An antibody Fv modelled against a DUF427 domain-containing protein

The starting design is an antibody Fv that sits on a largely loop-built surface of a DUF427 domain-containing protein from Nonomuraea terrae. All structures and binding effects described here are computed predictions, not measurements.

Target: MKAVAGETVVAEAANEAVVMMEGNVYFPPDSVVAGVLRDSATPYTCPWKGRAQYHDVLVGETVLNDGAWSYPDVNKSAAARVGRDFSGYVAFDGRQVRIEV

Starting design: VH: DVQLQESGPSLVKPSQTLSLTCSVTGDTKRIDSVSWIRKFPGNRLEYMGYVAIKGFTFYNPSLKSRISITRDTSKNQYYLDLNSVTTEDTATYYCANGALEYWGQGTLVTVSA VL: DIVLTQSPATLSVTPGNSVSLSCRASQSIYDDLHWYQQKSHESPRLLIKAASTRVSGIPSRFSGSGSGTDFTLSINSVETEDFGMYFCQQYDMGLATFGGGTKLEIK

Numbering is sequential along each chain, and residues without a VH or VL label belong to the target. CDR-H1 meets Tyr44, while CDR-H2 reaches Glu22, Tyr54 and Asp66. CDR-L1 lies against the helix bearing Lys76, Ser77 and Ala80. CDR-L3 covers Pro47 and Trp48, with VL Asp92 forming a salt bridge to Arg81. Each variant is made from, and compared with, the running best.

VL M93R replaces a CDR-L3 methionine that rests on Trp48, Arg81 and Val82. Affinity is expected to be about the same, and the starting design stays. The arginine leaves Val82 but keeps the other contacts, perhaps because its long stem can mimic methionine.

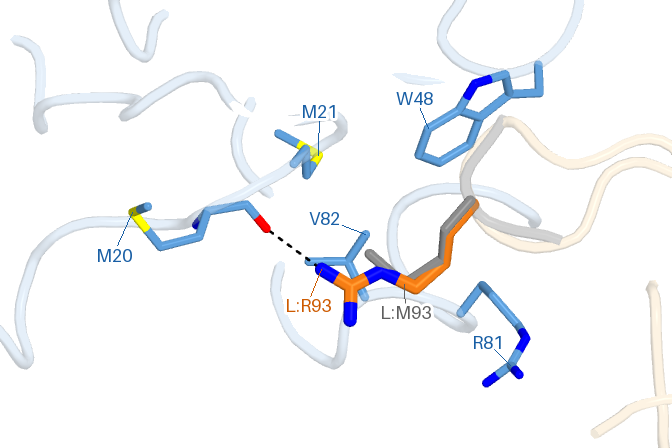
VL M93R near Trp48, Arg81 and Val82, with the old side chain gray, the new one orange and target residues blue. Throughout, dashed lines are the polar contacts of just the one model drawn; a bond that most other predictions lack is treated as absent in the text.

VH K54Q comes with VL Y91W. The CDR-H2 lysine touches Tyr54, pairs with Asp66 and makes a backbone hydrogen bond with Arg95; the CDR-L3 tyrosine covers Pro47 and Trp48. This variant is expected to be a weaker binder. Tryptophan keeps the tyrosine's contacts, whereas glutamine retains only Tyr54. The lost salt bridge is a plausible cause, though neither mutation is isolated.

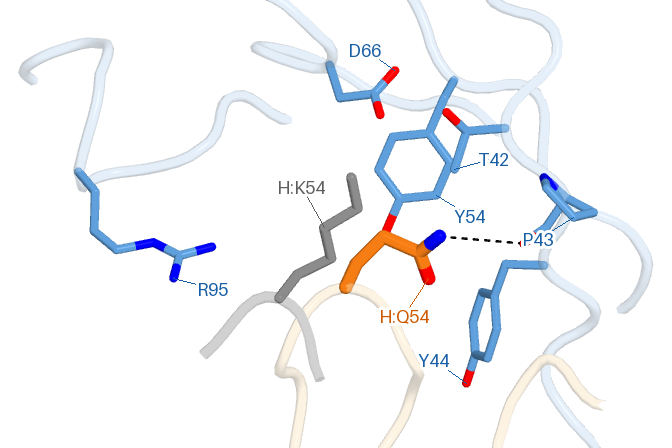
VH K54Q with Tyr54, Asp66 and Arg95.

VL Y30S shrinks a CDR-L1 side chain lying along Lys76, Ser77 and Ala80. It is expected to enhance affinity and becomes the running best. Serine touches only Ser77, and contacts shift elsewhere: VH Asp32 gains a hydrogen bond to the Thr45 backbone, while VH Tyr50 loses one to Glu22. Removing the ring may let the Fv settle differently.

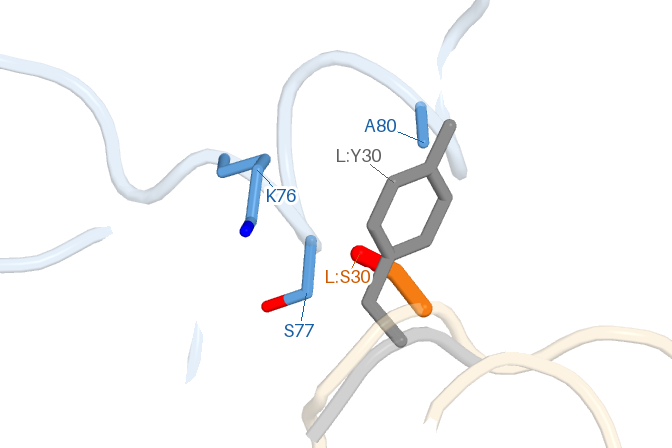
VL Y30S beside Lys76, Ser77 and Ala80.

VH D32Y and VL D32T remove aspartates from CDR-H1 and CDR-L1. The former contacts Tyr44 and the Thr45 backbone, and the latter grazes Ser77. A much weaker binder is expected. The variant cannot be placed reliably on the target, so crowding by the tyrosine is only a guess.

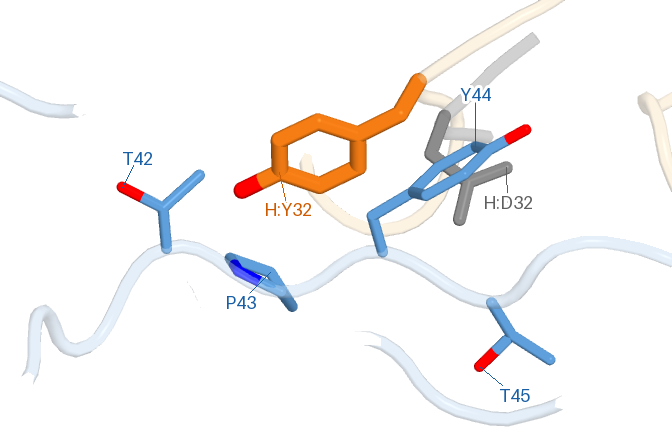
VH D32Y, laid onto the running best's pose, near Tyr44 and Thr45.

VH D32L alters the same Thr45-bonded aspartate, alongside VL M93L at the contact with Trp48 and Arg81. The pair is expected to reduce affinity. Both leucines preserve the nonpolar contacts, and VH Tyr50 regains its bond to Glu22. The bond to Thr45, which a leucine side chain cannot make, disappears and may account for the decline.

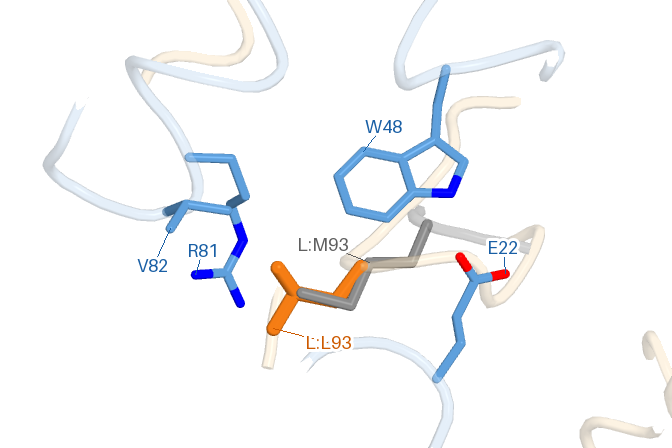
VL M93L with Trp48 and Arg81.

VH K54Y, on its own, replaces the lysine engaging Tyr54, Asp66 and Arg95. It is expected to reduce affinity sharply. The tyrosine touches only Thr42, and new CDR-H2 contacts with Tyr44 do not compensate. This site appears to suit a flexible, positive side chain that can reach Asp66.

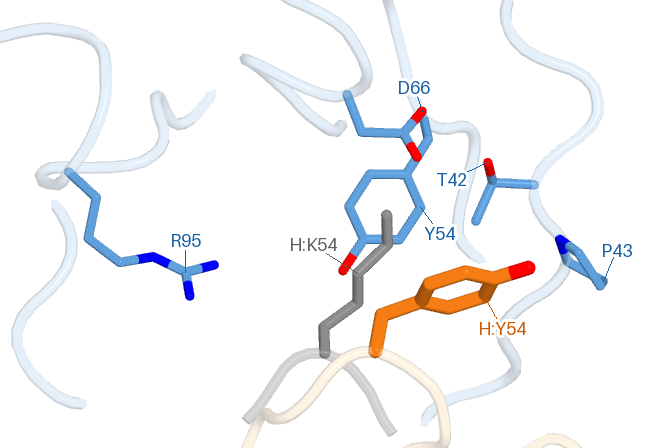
VH K54Y among Thr42, Tyr54, Asp66 and Arg95.

VH G98R and VL G94S add side chains where a CDR-H3 glycine skims Pro47 and a CDR-L3 glycine skims Glu22 and Trp48. Expected affinity is essentially unchanged, and neither is kept. Serine hydrogen-bonds to Glu22, while arginine bonds to Tyr44 and touches Pro47. Repulsion between that arginine and nearby Lys49 may cancel these gains.

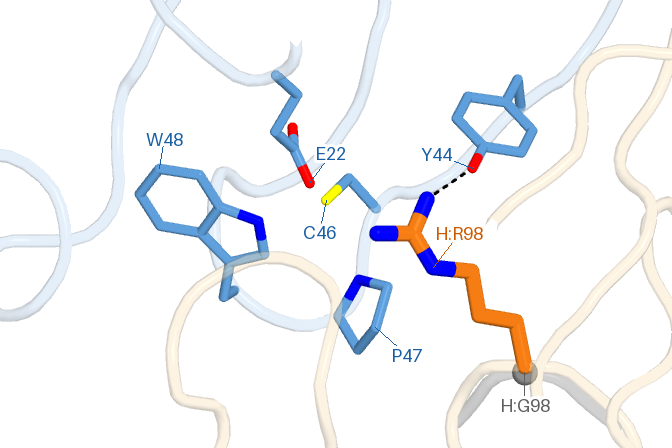
VH G98R near Tyr44 and Pro47.

VH Y50D and VL Y91S remove aromatic rings, the former at the fringe of Glu22 and the latter over Pro47 and Trp48. The result is expected to be a far weaker binder. No dependable binding arrangement emerges. Uncovering Pro47, or placing an acid near Glu22, could be responsible.

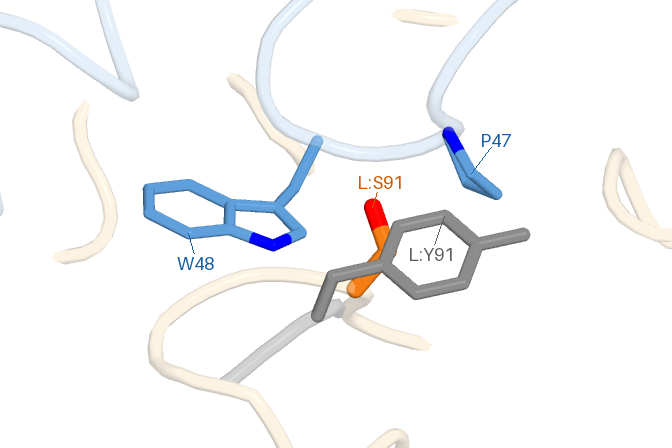
VL Y91S, laid onto the running best's pose, with Pro47 and Trp48.

VL Y91F trims the hydroxyl from the ring over Pro47 and Trp48, and VL G94R replaces the glycine near Glu22 and Trp48. This variant is expected to be a stronger binder, and both mutations are carried forward. Phenylalanine holds only Pro47, while arginine forms a salt bridge with Glu22. VH Asp32 adds Pro43 and another bond to Thr45, VH Tyr50 bonds to Tyr44, and VH Lys54 releases Arg95. The new charge pair is a likely contributor, but is not tested alone.

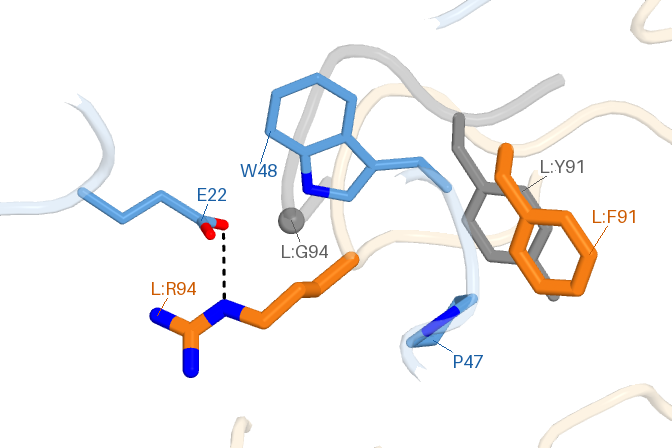
VL Y91F and G94R with Glu22, Pro47 and Trp48.

VL F91V and R94M change the ring on Pro47 and the arginine paired with Glu22. Together they are expected to reduce affinity greatly. The modelled placement becomes uncertain. Valine offers less surface and methionine no charge, so either could matter.

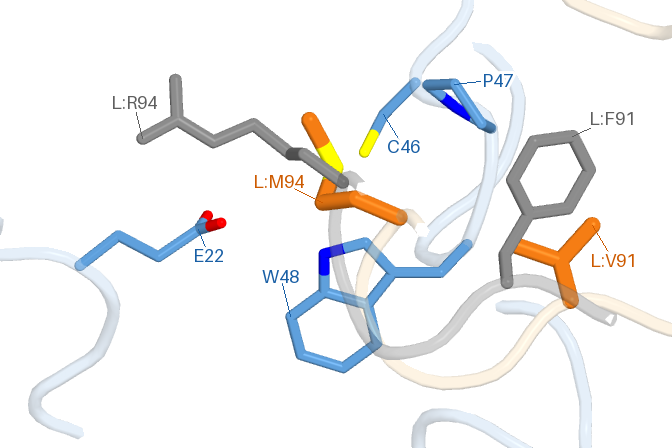
VL R94M and F91V near Glu22, Pro47 and Trp48.

VH D32N neutralizes the aspartate that touches Pro43 and Tyr44 and bonds to Thr45, while VH F56V shortens a CDR-H2 residue now resting on Tyr44. The variant is expected to be a much weaker binder. Asparagine keeps only Tyr44, valine makes no lasting contact, and VH Tyr50 loses its bond to Tyr44. The hold on this whole loop seems to loosen.

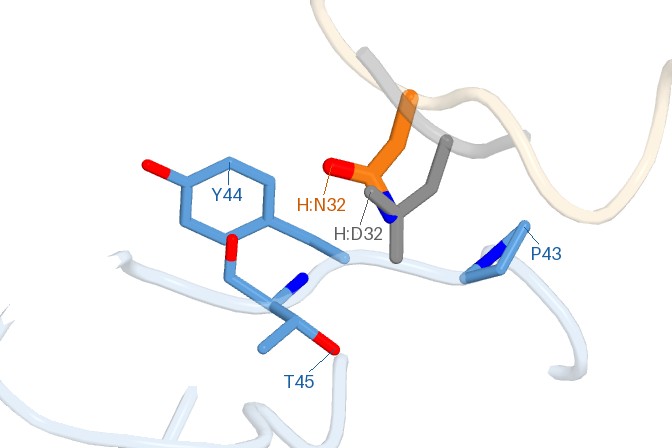
VH D32N beside Pro43, Tyr44 and Thr45.

VL M93D puts an acid in place of the methionine, which now touches Glu22, Trp48 and Arg81. This mutation is expected to reduce affinity substantially. Aspartate gains a salt bridge to Arg81 and still meets Trp48, but sits close to Glu22. Repulsion and the cost of burying a charge probably outweigh the new pairing.

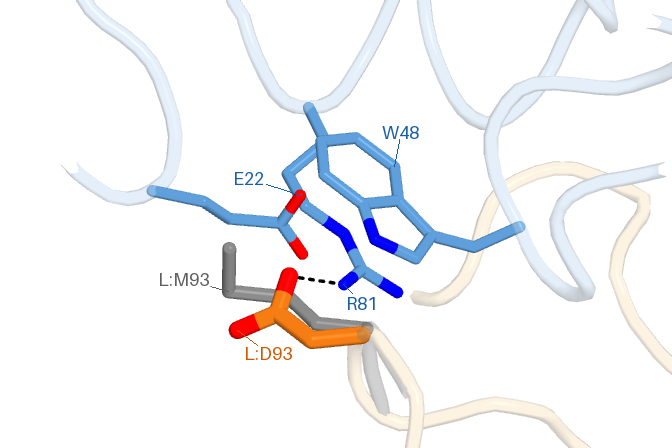
VL M93D with Glu22, Trp48 and Arg81.

VH A99V enlarges a CDR-H3 residue with no persistent target contact, and VL F91W enlarges the ring on Pro47. The combination is expected to enhance affinity and becomes the running best. Valine lightly brushes Thr45 and Pro47, and tryptophan spans both Pro47 and Trp48. Broader nonpolar coverage is a likely reason, though each mutation's share is unknown. It also suggests that tryptophan was not the liability when paired earlier with VH K54Q.

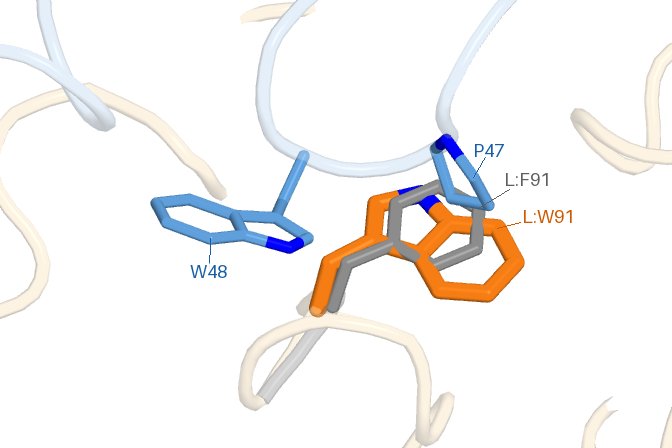
VL F91W against Pro47 and Trp48.

VL S30D replaces the serine touching Ser77. Little change in affinity is expected, so serine stays. Aspartate keeps Ser77, reaches Ala80 and forms a salt bridge with Lys76. The pairing may merely repay the cost of displacing water from the charges.

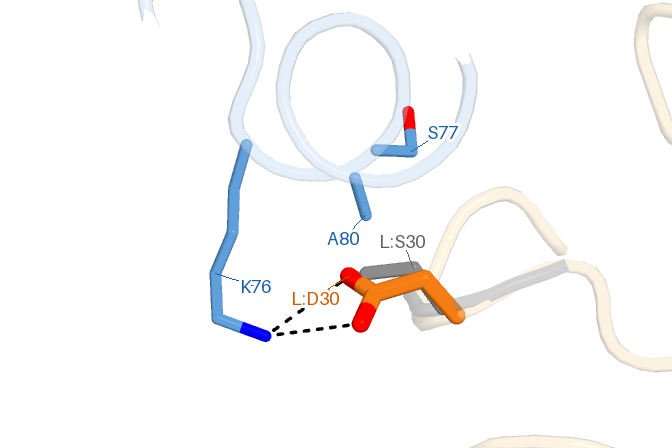
VL S30D beside Lys76, Ser77 and Ala80.

VL W91I and R94K alter the residues that cover Pro47 and Trp48 and pair with Glu22. A far weaker binder is expected. Both replacements keep those contacts, but VH Asp32 loses a bond to Thr45, and VH Tyr50 and VH Ala52 lose packing against Tyr44. The shapes of the larger side chains may help position VH.

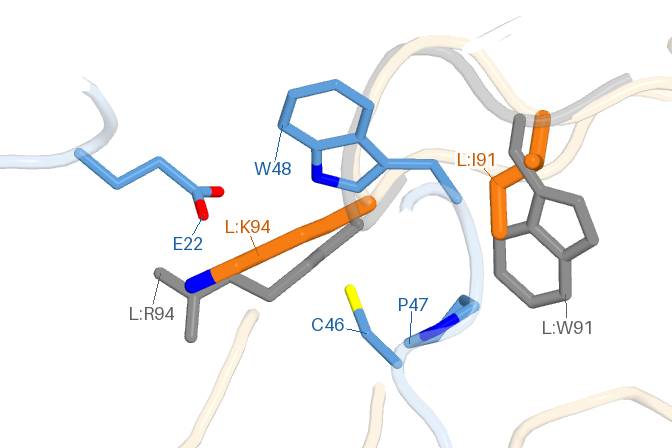
VL W91I and R94K with Glu22, Pro47 and Trp48.

VH Y50E replaces the CDR-H2 tyrosine that bonds to Tyr44 and lies against it and Pro47. Affinity is expected to stay roughly level, and tyrosine is retained. Glutamate makes no stable contact, and VH Asp32 loses a bond to Thr45. However, VH Val99 closes on Pro47 and VL Arg94 bonds to Tyr44, so neighbours may compensate.

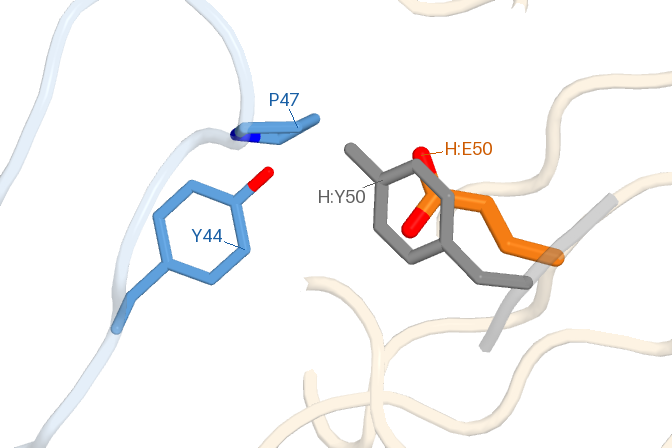
VH Y50E near Tyr44 and Pro47.

VH K54R replaces the lysine contacting Thr42, Tyr54 and Asp66, while VL D31W replaces a CDR-L1 aspartate grazing Lys76 and Ser77. This variant is expected to be a weaker binder. Arginine keeps the contacts and salt bridge but approaches Arg95, tryptophan leans on Lys76, and VH Asp32 loses a bond to Thr45. Charge repulsion or added bulk at the helix could explain the decline.

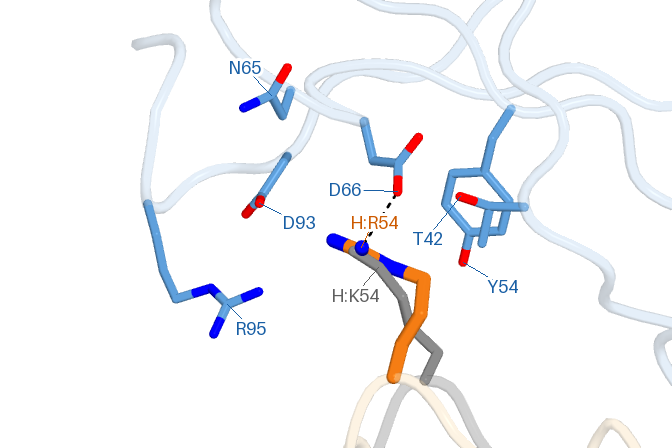
VH K54R with Thr42, Tyr54, Asp66 and Arg95.

The overall best design carries VH A99V and VL Y30S, Y91W and G94R. It is expected to be a much stronger binder than the starting design, and its interface is modelled with confidence.

Final design: VH: DVQLQESGPSLVKPSQTLSLTCSVTGDTKRIDSVSWIRKFPGNRLEYMGYVAIKGFTFYNPSLKSRISITRDTSKNQYYLDLNSVTTEDTATYYCANGVLEYWGQGTLVTVSA VL: DIVLTQSPATLSVTPGNSVSLSCRASQSISDDLHWYQQKSHESPRLLIKAASTRVSGIPSRFSGSGSGTDFTLSINSVETEDFGMYFCQQWDMRLATFGGGTKLEIK

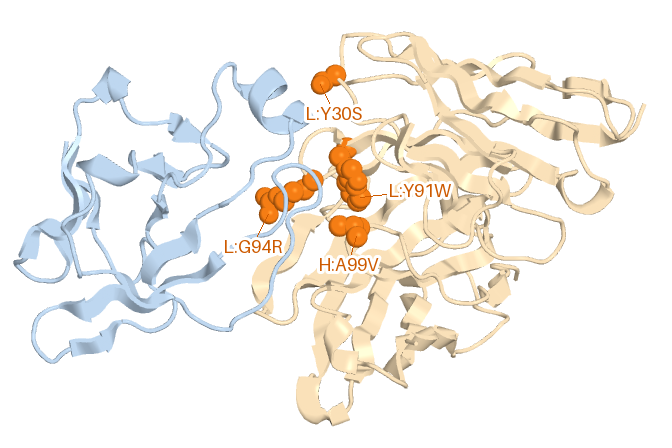
The final complex, with the target pale blue, the Fv pale orange and side chains that differ from the start as orange spheres.

For this target, the predictions favor a close hold on the loop from Thr42 to Trp48, flanked by complementary charges. The loop is best met by an aromatic ring at VL 91, here tryptophan over Pro47 and Trp48, and by aspartate at VH 32 bonding to Thr45. VH Phe56 covers Tyr44 and VH Val99 sits at the loop's edge, while VH Tyr50 appears replaceable in the final design. The favored charges are lysine at VH 54 for Asp66 and arginine at VL 94 for Glu22; VL Asp92, never varied, pairs with Arg81. VL 93 suits a long side chain such as methionine, and VL 30 a small one.

The predictions argue against aspartate at VL 93 and tyrosine at VH 54. Variants that replace VH Asp32 or remove the ring at VL 91 also fare poorly, although each carries another mutation. An added salt bridge does not ensure higher predicted affinity, especially when a like charge lies nearby.